Scientist: The target is a PAAR domain-containing protein from the Burkholderia cepacia complex: MTTFYAVVAGDPLDSGGYVLDGGNGGTIAGDDGTRRRIAFVGQWAWCSTCESVGTIEAAPGAPANGPMRDFAHAGRIQALSNDWVRCRCERAPRIVSRYGRKWKIEAPGCDTGYTDASRGCVIRL

The starting binder is a nanobody, numbered sequentially: QVQLVESGGGLVQAGASLRLSCAASGSGLSSGRVLFGWYRQAPGKQRELVAAIVSSGGSTNYADSVKGRFTISRDRAKNMVYLQMNSLKPEDTAVYYCNFMDLDKPPDGQSWGQGTQVTVSS

Predicted starting complex, target first:
Amino acid sequence: MTTFYAVVAGDPLDSGGYVLDGGNGGTIAGDDGTRRRIAFVGQWAWCSTCESVGTIEAAPGAPANGPMRDFAHAGRIQALSNDWVRCRCERAPRIVSRYGRKWKIEAPGCDTGYTDASRGCVIRL
Amino acid sequence: QVQLVESGGGLVQAGASLRLSCAASGSGLSSGRVLFGWYRQAPGKQRELVAAIVSSGGSTNYADSVKGRFTISRDRAKNMVYLQMNSLKPEDTAVYYCNFMDLDKPPDGQSWGQGTQVTVSS
Repeated sequence: MTTFYAVVAGDPLDSGGYVLDGGNGGTIAGDDGTRRRIAFVGQWAWCSTCESVGTIEAAPGAPANGPMRDFAHAGRIQALSNDWVRCRCERAPRIVSRYGRKWKIEAPGCDTGYTDASRGCVIRL
Repeated sequence: QVQLVESGGGLVQAGASLRLSCAASGSGLSSGRVLFGWYRQAPGKQRELVAAIVSSGGSTNYADSVKGRFTISRDRAKNMVYLQMNSLKPEDTAVYYCNFMDLDKPPDGQSWGQGTQVTVSS
């Protein structure tokens, strides 16, 4: 089992910058008590390295089951720790979950050897 | 603190154009790296960022749903941000908000306008 953490507005990128906003999935309180909106794949993040706004993409191996869906936006899947940001960088930066870590998703990791997407993790051989 | 006031909304028919304006004032407009964004929110939907302009380099970005139809621009001398909206569709109906972010700070540097209504009839 691999632990994935929720991403919220304000979470940093490993390249510098942060997630710009969240969706209609509610909020999570951080350690400082500040509530921040839960973010979803397809939402925007600022990357300070390439100085561009990019789109959140699910990382390879992200679980298909367990994450929340944003029904107001075609069922966009919840963004998780280590999801990618498609900005102008050649190597997409990853989101560091910082302010929403109280929300955990336990799912089979991509190191399980599964090749069947119906089991919630897609491993490409 | 930055204050933002939007204008230029209205009721138009599909295919028409509108230009939204955002007057910015207050301290912090020229500090660091800043982003001006136009967000929109339709009833029953989450707000979405539709266009953004970054102060350094003038870089712009657009949501796929508005690419080629909307253009964001900034007049630094007048502290104005504009959204030129062409070929409007009923799906563009929303309240449009101007947003300011100090990109060198966590999200607490954010300012919002009161919004301006855009209604596109078929």

How does it sit?

Colleague: CDR1 and CDR2 meet the target's strands around Trp46, Glu51 and Val53, while CDR3 lies along its Tyr18 and Leu20. The framework reaches its Trp44 and the loop from Asp21 to Asn24. All structures and binding effects here are computed, not measured.

Scientist: The first mutant swaps binder alanine 52 to phenylalanine and serine 56 to threonine. Ala52 grazes target Trp44, and Ser56 hydrogen-bonds to Glu51.

Colleague: Predicted affinity is lower. Phe52 reaches Trp44 and Val53, but Thr56 loses the hydrogen bond. Either that loss or crowding could be responsible.

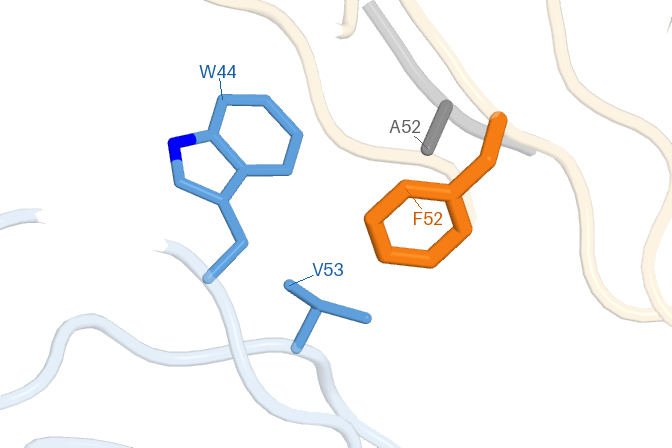
Alanine 52 to phenylalanine near Trp44 and Val53, with the old side chain gray, the new one orange and target residues blue. Dashes in these pictures mark polar contacts in a single prediction; the discussion ignores those that don't recur across predictions.

Scientist: What about arginine 33 to asparagine with leucine 35 to tryptophan? Arg33 forms a salt bridge with target Glu51, and Leu35 brushes Val53.

Colleague: Predicted affinity is much lower, and the binder cannot be placed reliably, so contacts offer no explanation.

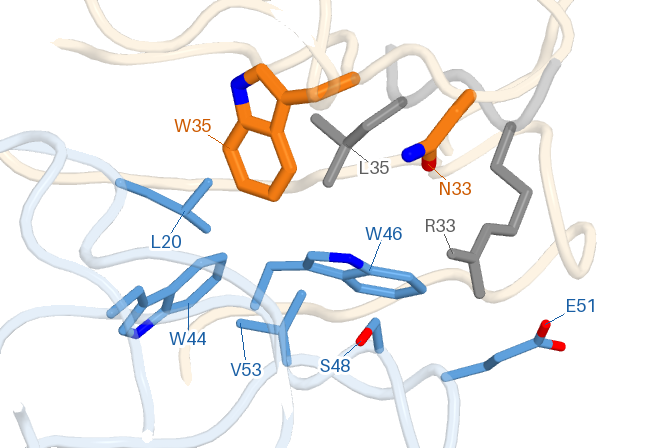
Arginine 33 to asparagine and leucine 35 to tryptophan, with target Trp46, Glu51 and Val53.

Scientist: And arginine 33 to histidine, at that same salt bridge, with glycine 57 to asparagine? Gly57 has no lasting contact.

Colleague: Predicted affinity is higher, making this the parent. His33 hydrogen-bonds to target Glu51 and rests against Trp46, Asn57 bonds to Glu51's backbone, and binder Leu35 meets Leu20. Histidine's polar ring plausibly suits an acid beside an aromatic, though either swap could be helping.

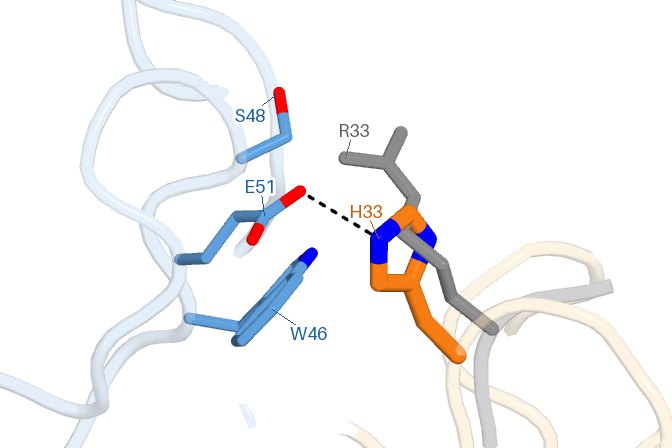
Arginine 33 to histidine, with target Trp46, Ser48 and Glu51.

Scientist: Next comes leucine 35 to tryptophan with asparagine 61 to valine. Leu35 touches target Leu20, while Asn61 lies against Trp44 and Val53, bonding to Val53's backbone.

Colleague: This gives much lower predicted affinity. Trp35 still meets Leu20, but Val61 keeps only Trp44, which binder Ala52 no longer touches. Both Trp35 mutants fare badly, suggesting limited room, though neither isolates that swap.

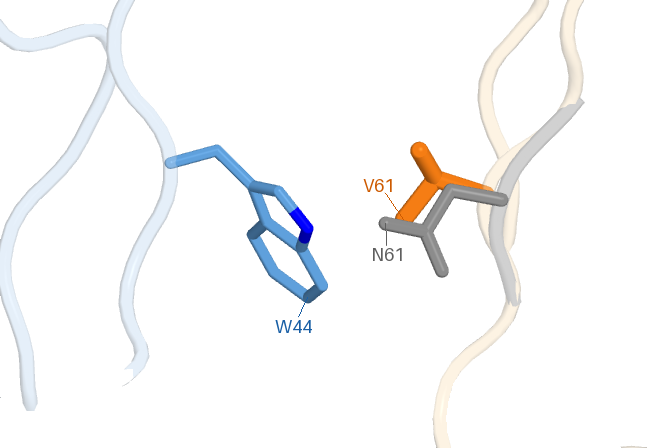
Asparagine 61 to valine near target Trp44, with the old binder laid onto the new pose.

Scientist: How about threonine 60 to leucine and proline 106 to lysine? Thr60 makes no regular contact, and Pro106 leans on target Tyr18.

Colleague: Predicted affinity falls below the parent's. Leu60 skims Arg88, and Lys106 retains Tyr18. The contacts explain little, although losing proline may loosen CDR3.

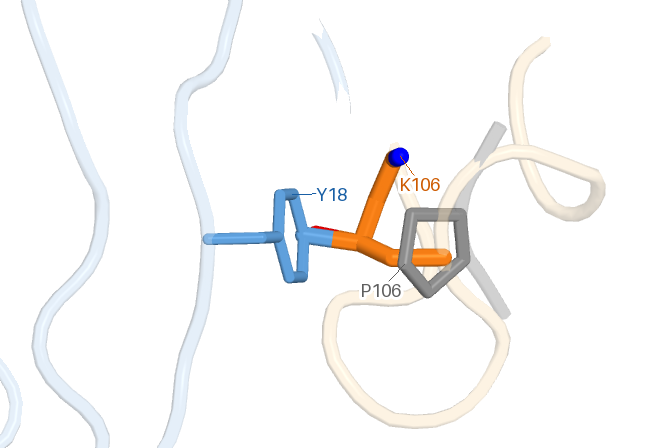
Proline 106 to lysine, beside target Tyr18.

Scientist: Suppose we swap histidine 33 to lysine and serine 59 to threonine. His33 engages target Trp46 and Glu51, while Ser59 grazes Glu51, Ser52 and Arg88.

Colleague: The predicted affinity is lower. Lys33 keeps Trp46 and forms a salt bridge with Glu51, while Thr59 brushes only Arg88. As with arginine, pairing charges seems to offer no automatic advantage.

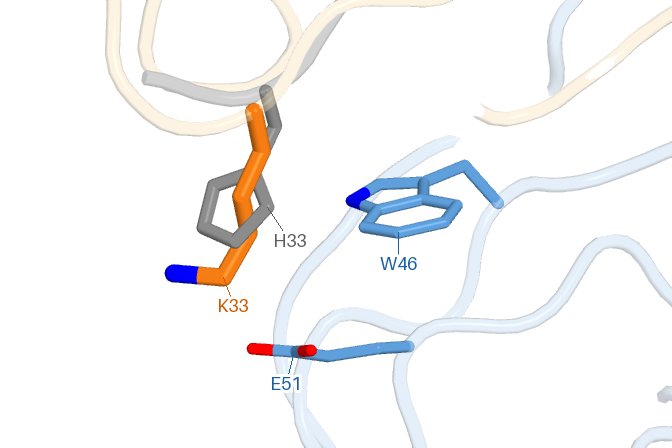
Histidine 33 to lysine, with target Trp46 and Glu51.

Scientist: Then asparagine 57 to lysine with asparagine 61 to tyrosine? The old residues bond to the backbones of target Glu51 and Val53, respectively.

Colleague: Predicted affinity is essentially unchanged, and the parent stays. Both bonds disappear, but Tyr61 covers Trp44 and Val53, and binder Tyr39 and Gln46 pick up Asp21 and Arg76, respectively. Those gains may compensate, so neither bond looks indispensable.

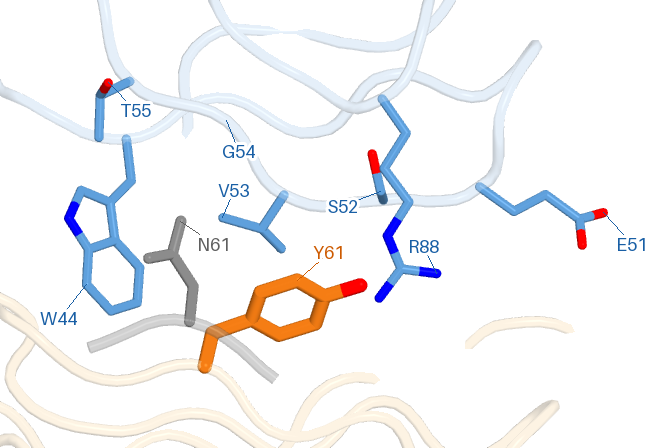
Asparagine 61 to tyrosine, with target Trp44, Val53 and Thr55.

Scientist: What of asparagine 61 to lysine with leucine 103 to phenylalanine? Asn61 sits on target Trp44 and Val53, and Leu103 on Trp46.

Colleague: Here predicted affinity is much lower. Phe103 extends to Tyr18 and Leu20, but Lys61 lacks the backbone bond, and binder His33 loses Trp46 and its Glu51 hydrogen bond. The larger ring may displace His33, or lysine's charge may suit its hydrophobic neighbors poorly.

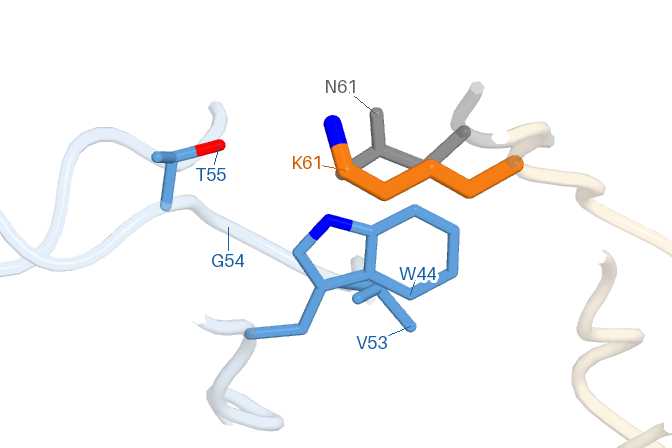
Asparagine 61 to lysine, with target Trp44, Val53 and Thr55.

Scientist: Now take histidine 33 to isoleucine and asparagine 61 to isoleucine, where the old residues hydrogen-bond to target Glu51 and Val53.

Colleague: Lower predicted affinity results. Ile33 keeps Trp46, and Ile61 keeps Trp44 and Val53, but neither side chain can hydrogen-bond. Hydrophobic contact alone apparently fails to compensate.

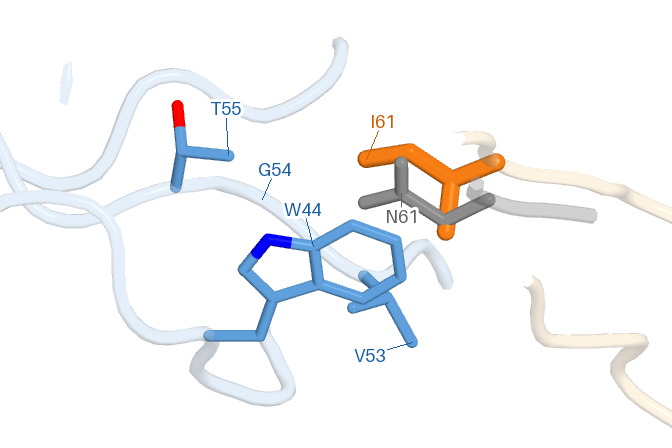
Asparagine 61 to isoleucine, with target Trp44, Val53 and Thr55.

Scientist: And serine 30 to threonine with aspartate 102 to asparagine? Ser30 has no consistent contact, and Asp102 only skims target Tyr18.

Colleague: Predicted affinity is higher, and this becomes the parent. Neither residue gains a contact, so the effect may be indirect, perhaps through loop shape or the removed charge. Binder Leu35 shifts from Leu20 to Val53, Gln46 bonds to Gly22's backbone, and Arg47 leaves both Asp21 and the like-charged Arg37.

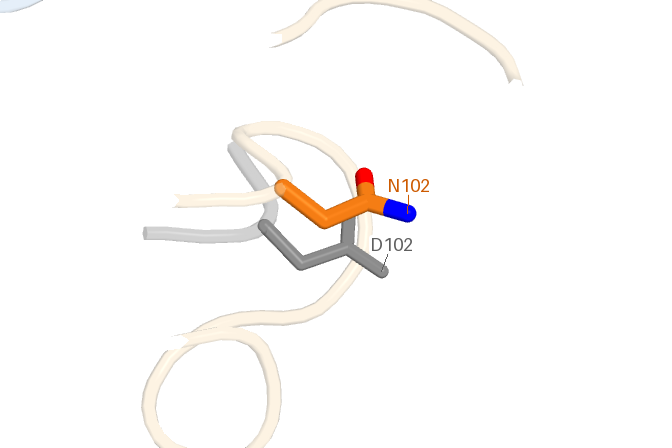
Aspartate 102 to asparagine, with no target residue close enough to draw.

Scientist: How does valine 54 to isoleucine with asparagine 61 to proline fare? Val54 touches target Trp46, and Asn61, still against Trp44 and Val53, now bonds to Thr55.

Colleague: Its predicted affinity is lower. The new residues keep the hydrophobic contacts, but the Thr55 bond goes, as does binder Ala52's contact with Trp44. Proline may also distort the backbone.

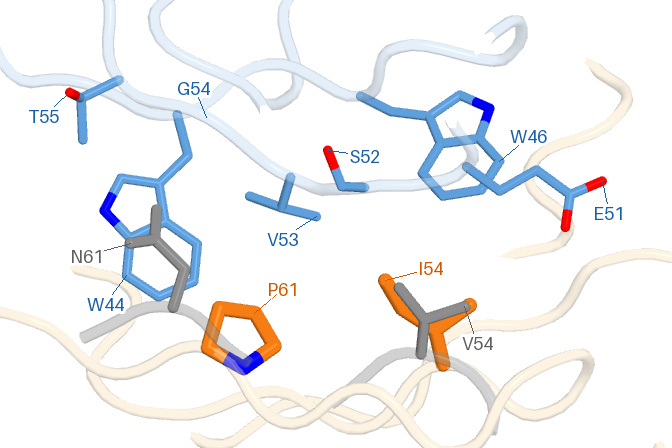
Valine 54 to isoleucine and asparagine 61 to proline, with target Trp44, Trp46, Val53 and Thr55.

Scientist: Consider serine 56 to arginine and serine 59 to asparagine. In this parent, Ser56 has no stable contact, and Ser59 rests against target Ser52.

Colleague: Again, predicted affinity is lower. Arg56 merely brushes Glu51, while Asn59 bonds to its backbone and meets Arg88. Binder Arg47 returns to Asp21 and Arg37. The contacts don't clearly explain the decline.

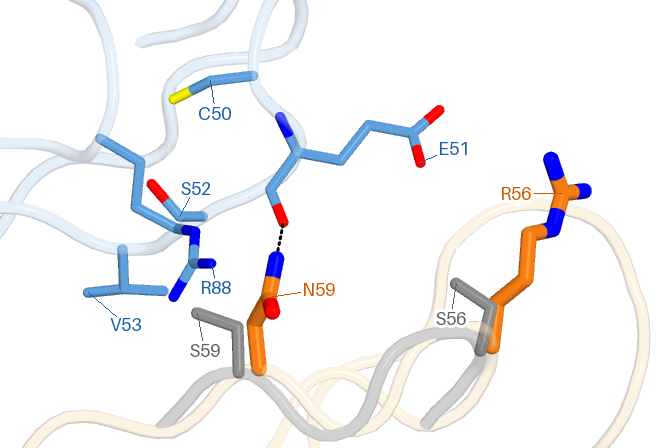
Serine 56 to arginine and serine 59 to asparagine, with target Glu51, Ser52 and Arg88.

Scientist: What about alanine 52 to leucine with serine 59 to tryptophan? The old residues touch target Trp44 and Ser52, respectively.

Colleague: Predicted affinity ends up much lower. Leu52 adds Val53, and Trp59 adds Glu51 and Arg88, but binder Gln46 loses its Gly22 bond. Every enlargement at 52 or 59 accompanies a decline, suggesting that small residues fit better.

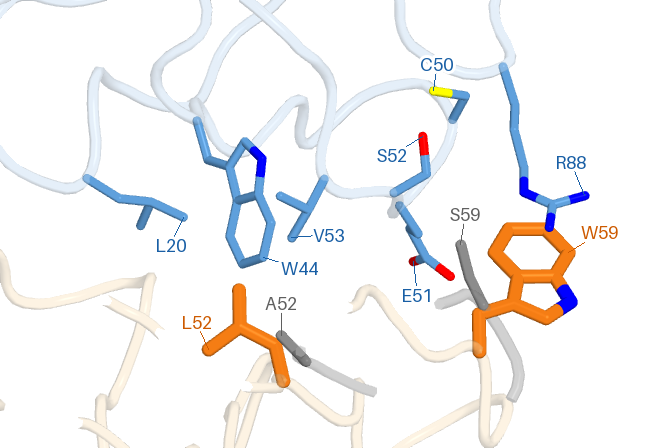
Alanine 52 to leucine and serine 59 to tryptophan, with target Trp44, Ser52, Val53 and Arg88.

Scientist: And asparagine 61 to tryptophan with proline 106 to methionine? Asn61 contacts target Trp44, Val53 and Thr55, and Pro106 contacts Tyr18.

Colleague: The mutant has much lower predicted affinity. Met106 keeps Tyr18, but Trp61 retains only Trp44. Since tyrosine is tolerated at 61, tryptophan's particular shape or the lost proline may be the problem.

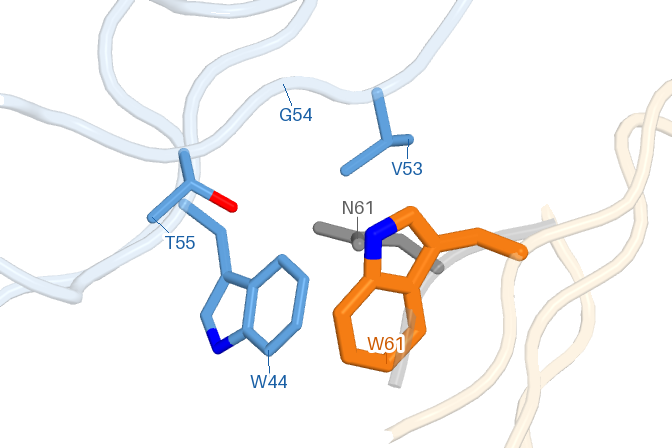
Asparagine 61 to tryptophan, with target Trp44, Val53 and Thr55.

Scientist: What happens with valine 54 to asparagine and asparagine 61 to glycine? Val54 lies against target Trp46, and Asn61 against Trp44 and Val53.

Colleague: Predicted affinity is much lower, with no dependable binding arrangement. Making 54 polar and stripping 61 of its side chain might leave both tryptophans poorly covered, but that is conjecture.

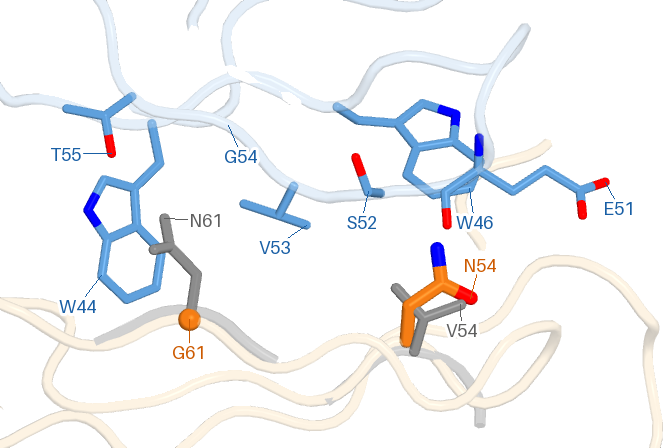
Valine 54 to asparagine and asparagine 61 to glycine, laid onto the earlier design's pose, with target Trp44 and Trp46.

Scientist: Which design comes out best?

Colleague: The one combining serine 30 to threonine, arginine 33 to histidine, glycine 57 to asparagine and aspartate 102 to asparagine. Its predicted affinity is much higher than the start's, with moderate confidence in the interface.

Its sequence is: QVQLVESGGGLVQAGASLRLSCAASGSGLTSGHVLFGWYRQAPGKQRELVAAIVSSNGSTNYADSVKGRFTISRDRAKNMVYLQMNSLKPEDTAVYYCNFMNLDKPPDGQSWGQGTQVTVSS

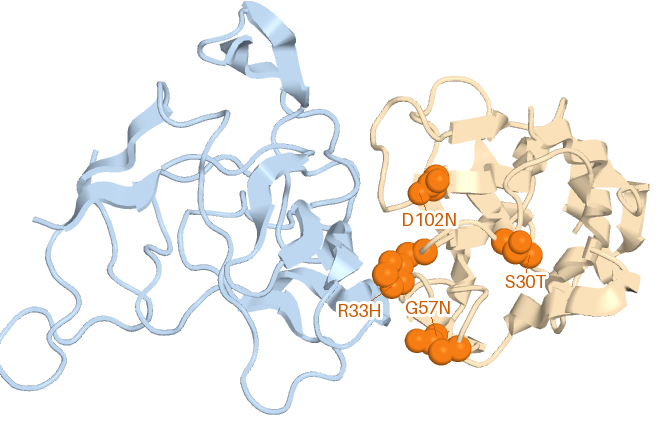
The final complex, with the target pale blue, the binder pale orange and side chains that differ from the start as orange spheres.

Scientist: So what does this target want?

Colleague: The predictions favor modest hydrophobic side chains against its exposed rings: binder Leu49 and Ala52 at Trp44, Val54 and Leu103 at Trp46, and Pro106 at Tyr18. Leu35 and Met101 cover target Val53 and Leu20.

Around these, they favor neutral hydrogen-bonding residues: binder His33 and Asn57 at Glu51, Asn61 at Thr55, and Gln46 along the backbone of Gly22 and Asn24. Tyrosine at 61 is tolerated alongside Lys57.

They disfavor bulk at binder positions 35, 52 and 59, replacing Pro106, and purely aliphatic side chains at 33 or 61, while positive charge near Glu51 shows no benefit. Because the swaps come in pairs, each individual preference remains an inference.